# Editing a minibinder against the lactonase YvrE

Our target is the bacterial sugar lactone lactonase YvrE.

Target sequence: MSRDITTVLTGFSYTEGPRWHQGRLWFSDMYTHQVLSAAEDGRELRVEAEVAGQPSGLGWLPDGRLLIVSMRDRKLLRREADGTLATHADLWDKAGGHLNDMVVDRHGRAFVGDFGFDLMGGEPLKPTGLLRVDPDGTVTEAAGELWFPNGSVITDDQVLLVNETFGNRITAFDIGDDGTLAHRREWARFGDLPTETEIPKVLGQLAVAGDGAALDAEGALWVADAVGGRVVRLREGGEILDEITPGTAVFACALGGEDGRTLFVCAAPDFHEEARKNAREATILAVRVEVPARGTA

Starting binder sequence: SSPEELREEYRRLLEEFNKTAERFEAVADRIRENPDMDPEEREEMKEELRALFQELRELLFRIRRLQRAMRSQ

Predicted starting complex, target first:
């Protein structure tokens, strides 16, 4: 059976970092350097920030201020009450490549990944870790040995799940009261860890290339598979319970809407940076799902 | 499309992926092996590498879509 997939927003370059927050969909548009928000149906589109360093992951401090990953200059930015952007943390000396996604916990601690190597400079694959950025901007190395840490979520039980795009797995950690990560374990495994470090060979070995993700009320994880062009619903262990194939490239997803049952998907016709920069063909797609986001059931 | 047409397109895409992968590695090796390269030349090669990476992702996406179509036959 085909699934109804609707386009709720169009006219962007490369959509990423979606979050359902306080009744609105938030997302980054990489090559226009904008952070945007809209209503569930795509109306009331707003430009929320402009980020020269290329925006990706989004999150919020307990006081409501927005945090934005600025990928290329390796900073977390904070939008102040007056709308100006300040540097929340400068991660240049601690990150091994462009910053990637992040998740912010209920105490305002941000867990941020990075590429770990200069992908576009021709370096071979190398592992990296997660950095924790506390609300005051203090940076701590939270974990190591992650293969391209990407979309992350935090469960109600304070378990951090980290997609490792190049690692064929999702790794879990318990988050302690003080923000330390403990009890590292595999939440899911899709295949062997890559033995190759040459990027084309690594790409060929991936079964699920986890990018942006969203957790639902049953503890299953929707994950955008950046290589497969699909969004998959995963049970712990890695069993695929559901699959959405829009027919286009997909990069991330968020679960939200008024009843919690709208899966928003970031999509575009292809992955070509020059084409995406010179066109406005990226979208936000919406798919109705049976299991809602947490806190709406 | 017939099963035969799908298999032929699959072989074509795999061949293109392999050719693109060889070009990617050649450019990557040149960048790594020439630290004293003219900065403008280095940036041009990095732009080519980005384009090749993006093409590899596109080819793999098309391969995976085709594999799904072949399974549903």
């Amino acid at each position: 059976m085909s699934r109804d997939i609707t386009t709720v927003l169009t006219g962007f370059s490369y959509t990423e970092g979606p979050r359902w927050h306080q009744g609105r969909l938030w997302f980054s548009d990489m090559y226009t350097h904008q952070v945007l928000s809209a209503a569930e149906d795509g109306r009331e589109l707003r430009v929320e920030a402009e980020v020269a360093g290329q925006p990706s992951g989004l999150g919020w401090l307990p006081d409501g201020r927005l945090l934005i990953v600025s990928m290329r200059d390796r900073k977390l930015l904070r939008r102040e009450a007056d709308g100006t952007l300040a540097t929340h943390a400068d991660l240049w000396d601690k990150a091994g490549g462009h910053l990637n996604d992040m998740v912010v916990d209920r105490h305002g601690r941000a867990f941020v990944g990075d590429f770990g190597f200069d992908l576009m400079g021709g370096e071979p694959l190398k592992p990296t870790g997660l950095l924790r950025v506390d609300p005051d901007g203090t940076v701590t190395e939270a974990a190591g040995e992650l293969w391209f840490p990407n979309g992350s979520v935090i469960t109600d039980d304070q378990v951090l799940l980290v997609n490792e795009t190049f690692g064929n797995r999702i790794t879990a950690f318990d988050i302690g009261d003080d923000g330390t990560l403990a009890h590292r374990r595999e939440w899911a495994r899709f295949g062997d860890l890559p033995t190759e470090t040459e990027i084309p060979k690594v790409l060929g070995q991936l079964a699920v290339a986890g990018d942006g993700a969203a957790l639902d009320a049953e503890g299953a994880l929707w994950v955008a598979d950046a290589v497969g062009g699909r969004v998959v619903r995963l049970r712990e262990g890695g069993e695929i319970l559901d699959e959405i194939t829009p027919g286009t490239a997909v990069f991330a997803c968020a679960l939200g809407g008024e009843d919690g049952r709208t899966l928003f998907v970031c999509a575009a016709p292809d992955f070509h940076e020059e084409a995406r920069k010179n066109a406005r063909e990226a979208t936000i797609l919406a798919v109705r799902v049976e299991v809602p986001a947490r806190g709406t059931a | 499309s017939s099963p035969e047409e799908l298999r032929e397109e699959y072989r074509r895409l795999l061949e293109e992926f392999n050719k693109t992968a060889e070009r990617f590695e050649a450019v990557a090796d040149r960048i790594r092996e020439n630290p004293d390269m003219d900065p403008e030349e280095r940036e041009e090669m990095k732009e080519e590498l980005r384009a090749l990476f993006q093409e590899l992702r596109e080819l793999l996406f098309r391969i995976r879509r085709l594999q799904r179509a072949m399974r549903s036959q």

Every structure and outcome here is computed, and nothing comes from a binding measurement.

## Helix 2 and its neighbours on helix 1

We begin with Arg50 to Gln, Arg57 to Glu, Glu58 to Leu and Arg68 to Gln on the binder. Arg50 lies against target Met120 and forms a salt bridge with Glu273. Arg57 rests on target Phe271, Glu58 grazes the same loop, and Arg68 hydrogen-bonds to the target's Gly228 backbone.

This variant underperforms in silico, so the starting design remains the parent, our best so far. Gln50 and Gln68 hydrogen-bond to target Glu273 and Glu243, respectively, and Glu57 stays on Phe271. A carboxylate may suit that aromatic ring poorly, though we cannot separate the edits.

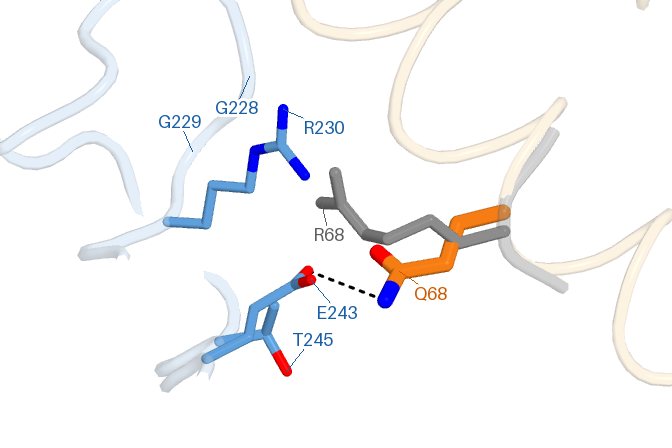
Arg68 to Gln, with the old side chain gray, the new one orange, and target residues including Gly228, Arg230 and Glu243 blue. Here and below, any dashes link polar atoms that lie close in one sampled model; the text counts only contacts that most of the models share.

Now take Glu25 to Tyr, Leu56 to His, Glu58 to Lys and Arg68 to Phe. Glu25, on helix 1, touches target Glu198 and Pro200, and Leu56 covers target Pro200 and Leu203. Glu58 and Arg68 sit as we just saw.

Computed binding goes down sharply, and the binder cannot be placed reliably. Perhaps polar histidine is a poor partner for the nonpolar surface that leucine covered.

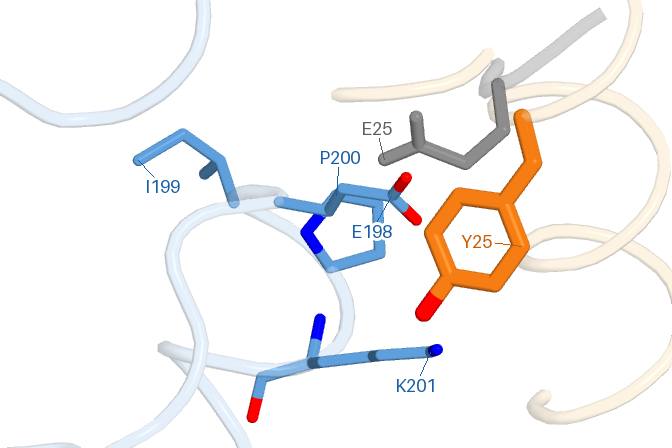
Glu25 to Tyr beside target Glu198, Pro200 and Lys201.

Next come Leu49 to Glu, Gln54 to Arg, Arg57 to Val and Arg64 to Tyr. Leu49 brushes the target around Met120, Gln54 and Arg57 share target Phe271, and Arg64 hydrogen-bonds to the target's Leu206 backbone.

The combination underperforms the parent in silico by a wide margin. With no trustworthy model of the complex, we have no new contacts to explain why.

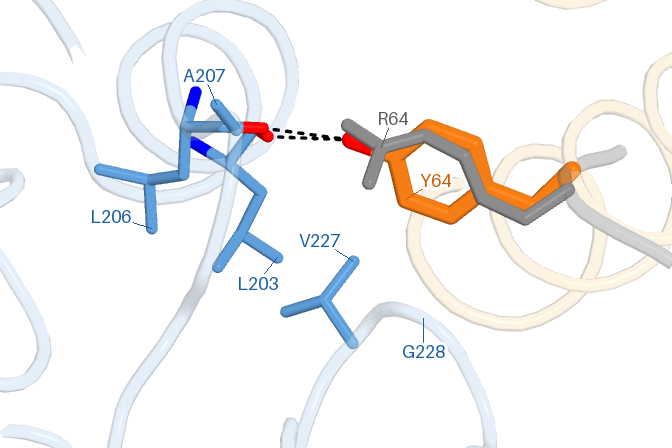
Arg64 to Tyr near target Leu206, Val227 and Gly228.

## Around target Phe271 and Val227

Consider Phe24 to Met, Glu25 to Tyr, Phe61 to His and Arg65 to Gln. Phe24 sits on target Ile199 and Pro200, with Glu25 alongside. Phe61 meets target Gly229, Thr248 and Phe271, while Arg65 just reaches target Gly247.

Here computed binding goes down a long way. His61 keeps the old ring's partners, but Met24 loses target Ile199, and binder Ala28 and Arg32 let go of target Gly122. The Arg50 salt bridge also disappears. A loosened helix 1 is one plausible cause.

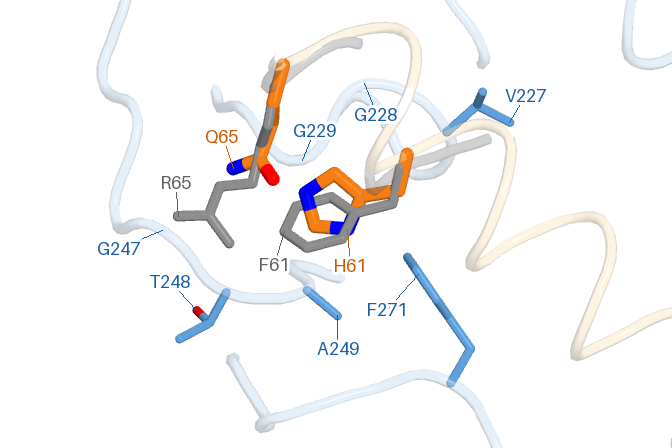
Phe61 to His and Arg65 to Gln near target Gly229, Gly247, Thr248 and Phe271.

What about Gln54 to Tyr with Arg57 to Leu? Both old residues touch target Phe271, and Gln54 also hydrogen-bonds to the target's Glu273 backbone.

Computed binding is essentially unchanged, and we keep the parent. Tyr54 gives up the hydrogen bond but reaches target Met120, while Leu57 adds target Leu203. The extra nonpolar packing may roughly repay the lost polar interaction.

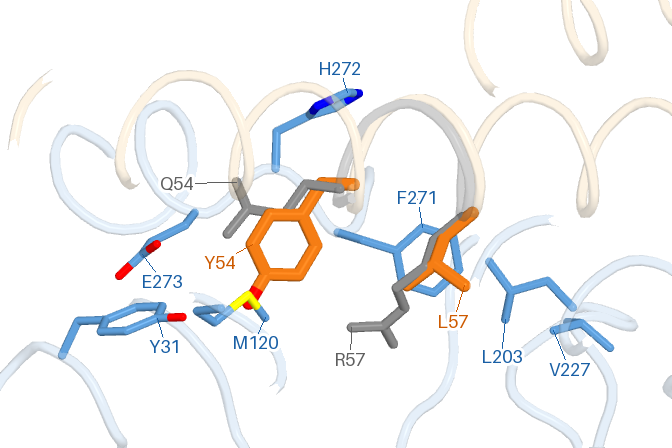
Gln54 to Tyr and Arg57 to Leu among target Met120, Leu203, Phe271 and Glu273.

Another pair is Glu58 to Asn and Arg64 to Leu. Glu58 skims the target's Phe271 loop, and Arg64 touches target Gly228 besides bonding to Leu206.

In silico, this pair underperforms. Asn58 stays peripheral, Leu64 settles on target Val227, and binder Gln54 loses its hold on target Glu273. A wholly nonpolar residue at 64 may be a poor match for the exposed target backbone nearby.

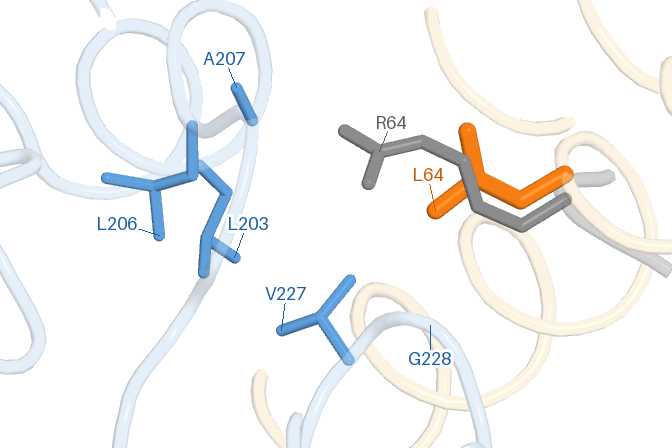
Arg64 to Leu beside target Leu206, Val227 and Gly228.

We turn to Ala28 to Leu, Glu58 to Asp, Leu60 to Tyr and Arg68 to Tyr. Ala28 fits against target Gly122, and Leu60 against target Leu203 and Val227. Glu58 is at the fringe, and Arg68 bonds to target Gly228.

Computed binding goes down steeply, and no dependable arrangement emerges. Larger side chains at 28 and 60 could crowd places where the proteins already meet.

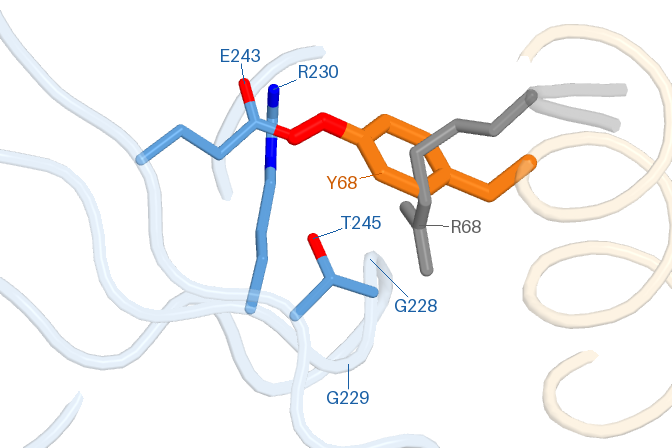
Arg68 to Tyr near target Gly228, Arg230 and Glu243.

## The target's Met120 and Leu203 surface and its flanks

Now we try Arg50 to Trp, Phe53 to Trp, Leu56 to Tyr and Glu58 to Asp. Phe53 nestles among target Leu119, Met120, Ile199 and Leu203. Arg50 pairs with target Glu273, Leu56 lies on target Pro200 and Leu203, and Glu58 hardly engages.

The variant heavily underperforms in silico, even though Trp50 hydrogen-bonds to target Glu273 and Tyr56 to the target's Pro200 backbone. Trp53 loses target Met120, and binder Ala21 and Phe24 lose target Pro200 and Ile199, respectively. The bigger rings may displace helix 1. Notice that new hydrogen bonds can accompany a poorer overall fit.

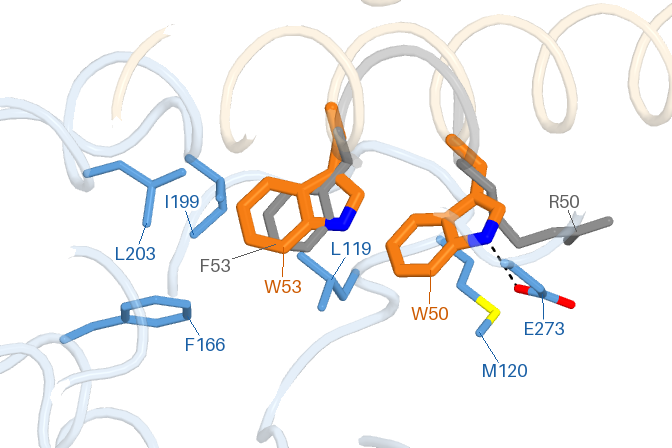
Phe53 to Trp and Arg50 to Trp among target Leu119, Met120, Ile199 and Glu273.

Our next variant combines Phe24 to Leu, Phe53 to Trp, Leu56 to Met and Arg64 to Tyr. Phe24, Phe53 and Leu56 together cover target Ile199, Pro200 and Leu203, and Arg64 holds the target's Leu206 backbone.

Computed binding goes down markedly, leaving the binder's position uncertain. Reshaping so much of one hydrophobic cluster may spoil its fit even when the replacements are hydrophobic too.

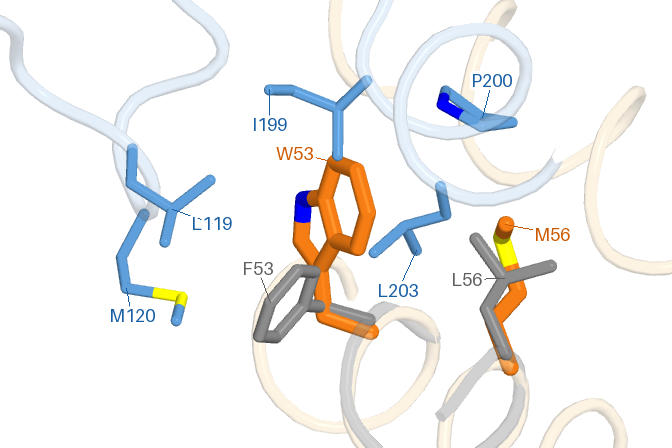
Phe53 to Trp and Leu56 to Met, overlaid on the parent's pose near target Met120, Ile199, Pro200 and Leu203.

Suppose we make Ile31 to Leu, Leu49 to Phe, Arg57 to Asn and Glu58 to Asp. Ile31 and Leu49 only graze target Gly121 or its neighbours. Arg57 leans on target Phe271, which Glu58 brushes.

This set underperforms badly in silico and yields no convincing complex. Short, polar asparagine may pack poorly at 57, but we have no contacts to confirm that.

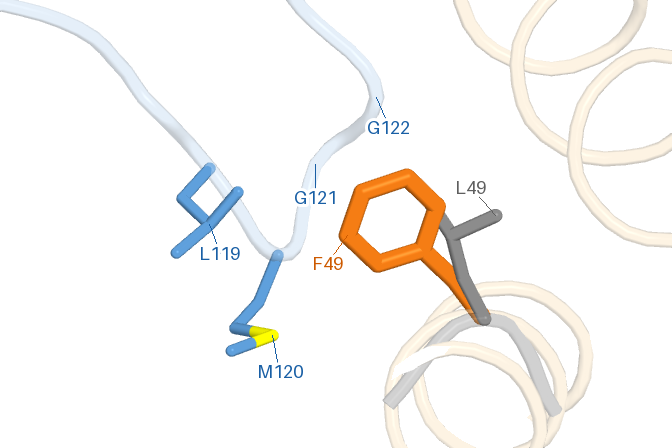
Leu49 to Phe, overlaid on the parent's pose beside target Leu119 through Gly122.

Then we have Glu25 to Val, Ala28 to Tyr, Leu49 to Trp and Phe61 to Thr. Glu25 touches target Glu198 and Pro200, Ala28 and, faintly, Leu49 meet target Gly122, and Phe61 spans target Gly229, Thr248 and Phe271.

Computed binding goes far down, with no reliable placement. Big rings facing the target's glycines may lack room, and threonine may be too short at 61.

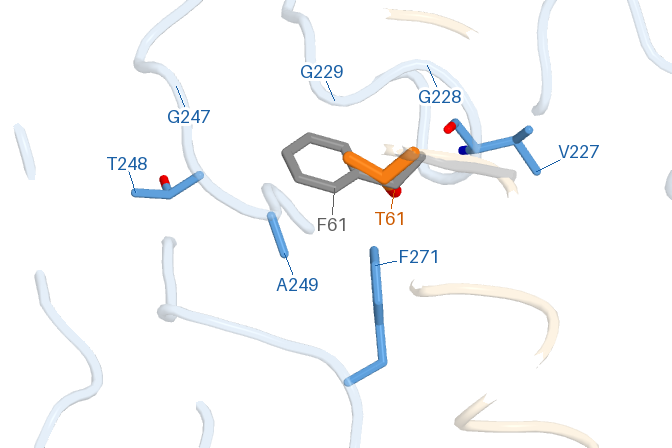
Phe61 to Thr, overlaid on the parent's pose near target Gly229, Thr248 and Phe271.

## Along helix 2 to the target's Gly228 loop

Here the edits are Lys46 to Val, Leu56 to Val, Arg64 to Met and Arg68 to Ala. Lys46 forms a salt bridge with target Asp118, Leu56 covers target Pro200 and Leu203, and the arginines bond to target backbone.

The result strongly underperforms in silico, and its docking is unresolved. None of these new side chains can replace those polar links, so the helix plausibly loses anchoring at both ends of its contact face.

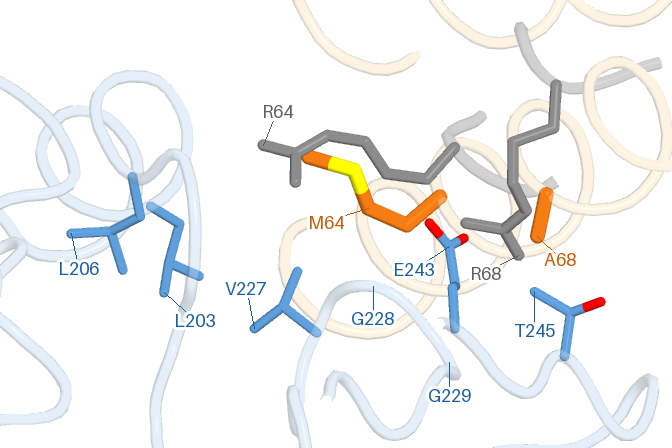
Arg64 to Met and Arg68 to Ala near target Leu206, Gly228 and Glu243.

Now look at Glu25 to Met with Phe61 to Arg. Glu25 puts its negative charge near that of target Glu198, and Phe61 rests on target Gly229, Thr248 and Phe271.

Computed binding goes up, and this variant becomes the parent. Met25 lies along target Glu198, Pro200 and Lys201. Arg61 keeps the ring's partners, adds target Ala249, and hydrogen-bonds to the target backbone at Gly247 and Pro269, while its own backbone bonds to that of target Val227. Relief of charge repulsion and the new bonds could each help, but we cannot divide the credit.

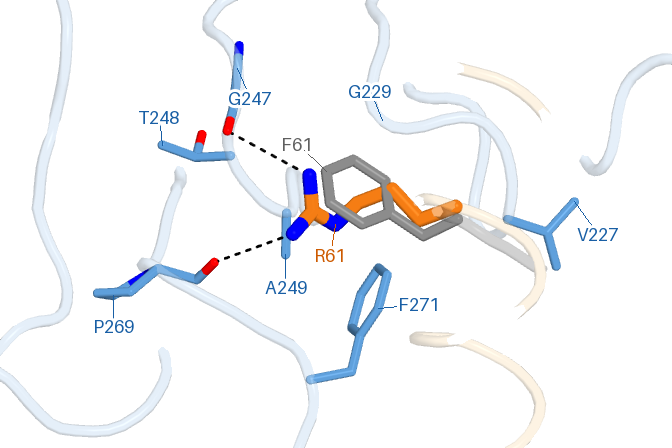
Phe61 to Arg among target Val227, Gly247, Pro269 and Phe271.

On this parent we make Met25 to Asn, Leu49 to Gln, Ala51 to His and Arg61 to Trp. Met25 and Arg61 have the contacts just described, Leu49 now touches target Met120 and Gly121, and Ala51 scarcely reaches target Glu273.

The variant underperforms in silico, so we keep Met25 and Arg61. Asn25 retains only target Pro200, Gln49 retains target Met120, and His51 finds no lasting partner. Trp61 packs without the arginine's hydrogen bonds. Their loss and the thinner packing at 25 may both contribute.

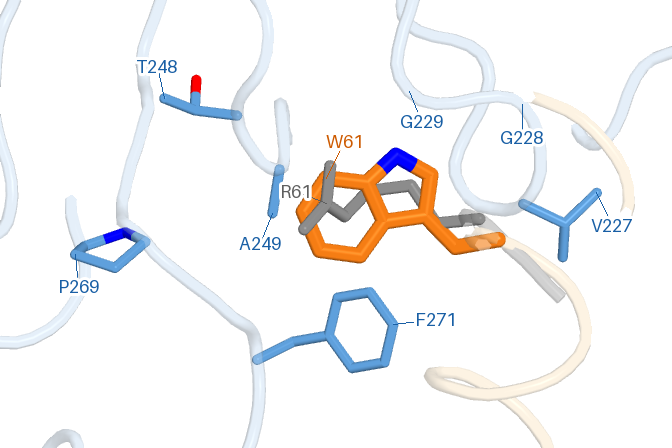
Arg61 to Trp among target Gly228, Gly229, Thr248 and Phe271.

Take Glu47 to Asn, Gln54 to Asn, Arg57 to Met and Arg64 to His. In this parent, Glu47 has no steady partner, and Gln54 touches target Phe271 and Glu273. Arg57 rests on target Phe271 and bonds to target Tyr14 and the Ala226 backbone, while Arg64 bonds to target Leu206.

This variant outperforms the parent in silico, and all its edits are kept. Met57 contacts target Leu203, Ala226, Val227 and Phe271, a nonpolar patch that probably suits its flexible, hydrophobic chain. Asn54 hydrogen-bonds to the target backbone at Phe271 and His272. His64 lies against target Ala207, Val227 and Gly228, and Asn47 merely brushes target Glu274. The gain belongs to the set.

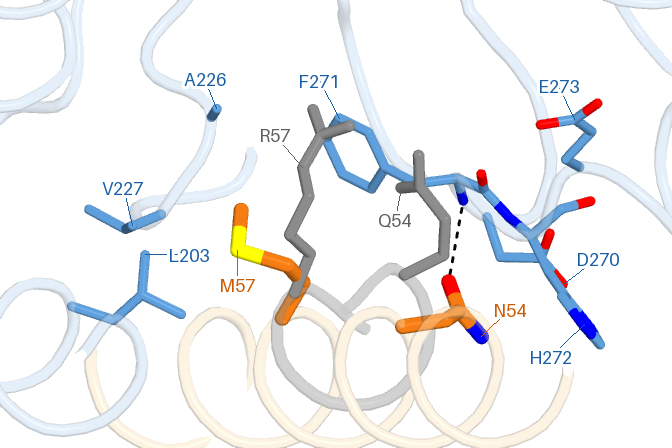
Arg57 to Met and Gln54 to Asn among target Leu203, Val227, Phe271 and His272.

## The whole interface

That last variant is our best, and it far outperforms the start in silico. It carries Glu25 to Met, Glu47 to Asn, Gln54 to Asn, Arg57 to Met, Phe61 to Arg and Arg64 to His.

Final binder sequence: SSPEELREEYRRLLEEFNKTAERFMAVADRIRENPDMDPEEREEMKNELRALFNELMELLRRIHRLQRAMRSQ

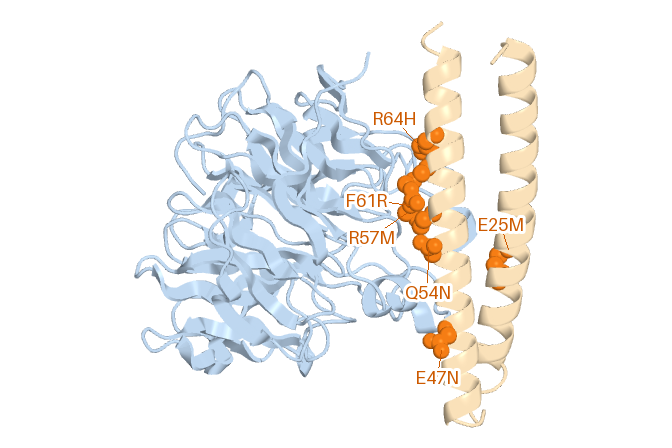
The final complex, with the target pale blue, the binder pale orange, and side chains that differ from the start as orange spheres.

So what does YvrE want? The predictions favor a hydrophobic centre, with binder Phe24, Phe53, Leu56, Met57 and Leu60 covering the target's Met120, Ile199, Pro200, Leu203, Val227 and Phe271. They favor an uncharged, flexible methionine at 25, beside target Glu198, and a polar ring that can pack, histidine, at 64. Asn54 and Arg61 supply hydrogen bonds to the target's loop backbone. At the edges, the best design keeps Lys46 and Arg68, paired with target Asp118 and Glu243.

The predictions argue against extra bulk at binder positions 28, 53 and 60, short polar or acidic residues at 57, and stripping the charged anchors from helix 2. Because every variant carries several edits, these preferences remain inferences from combinations.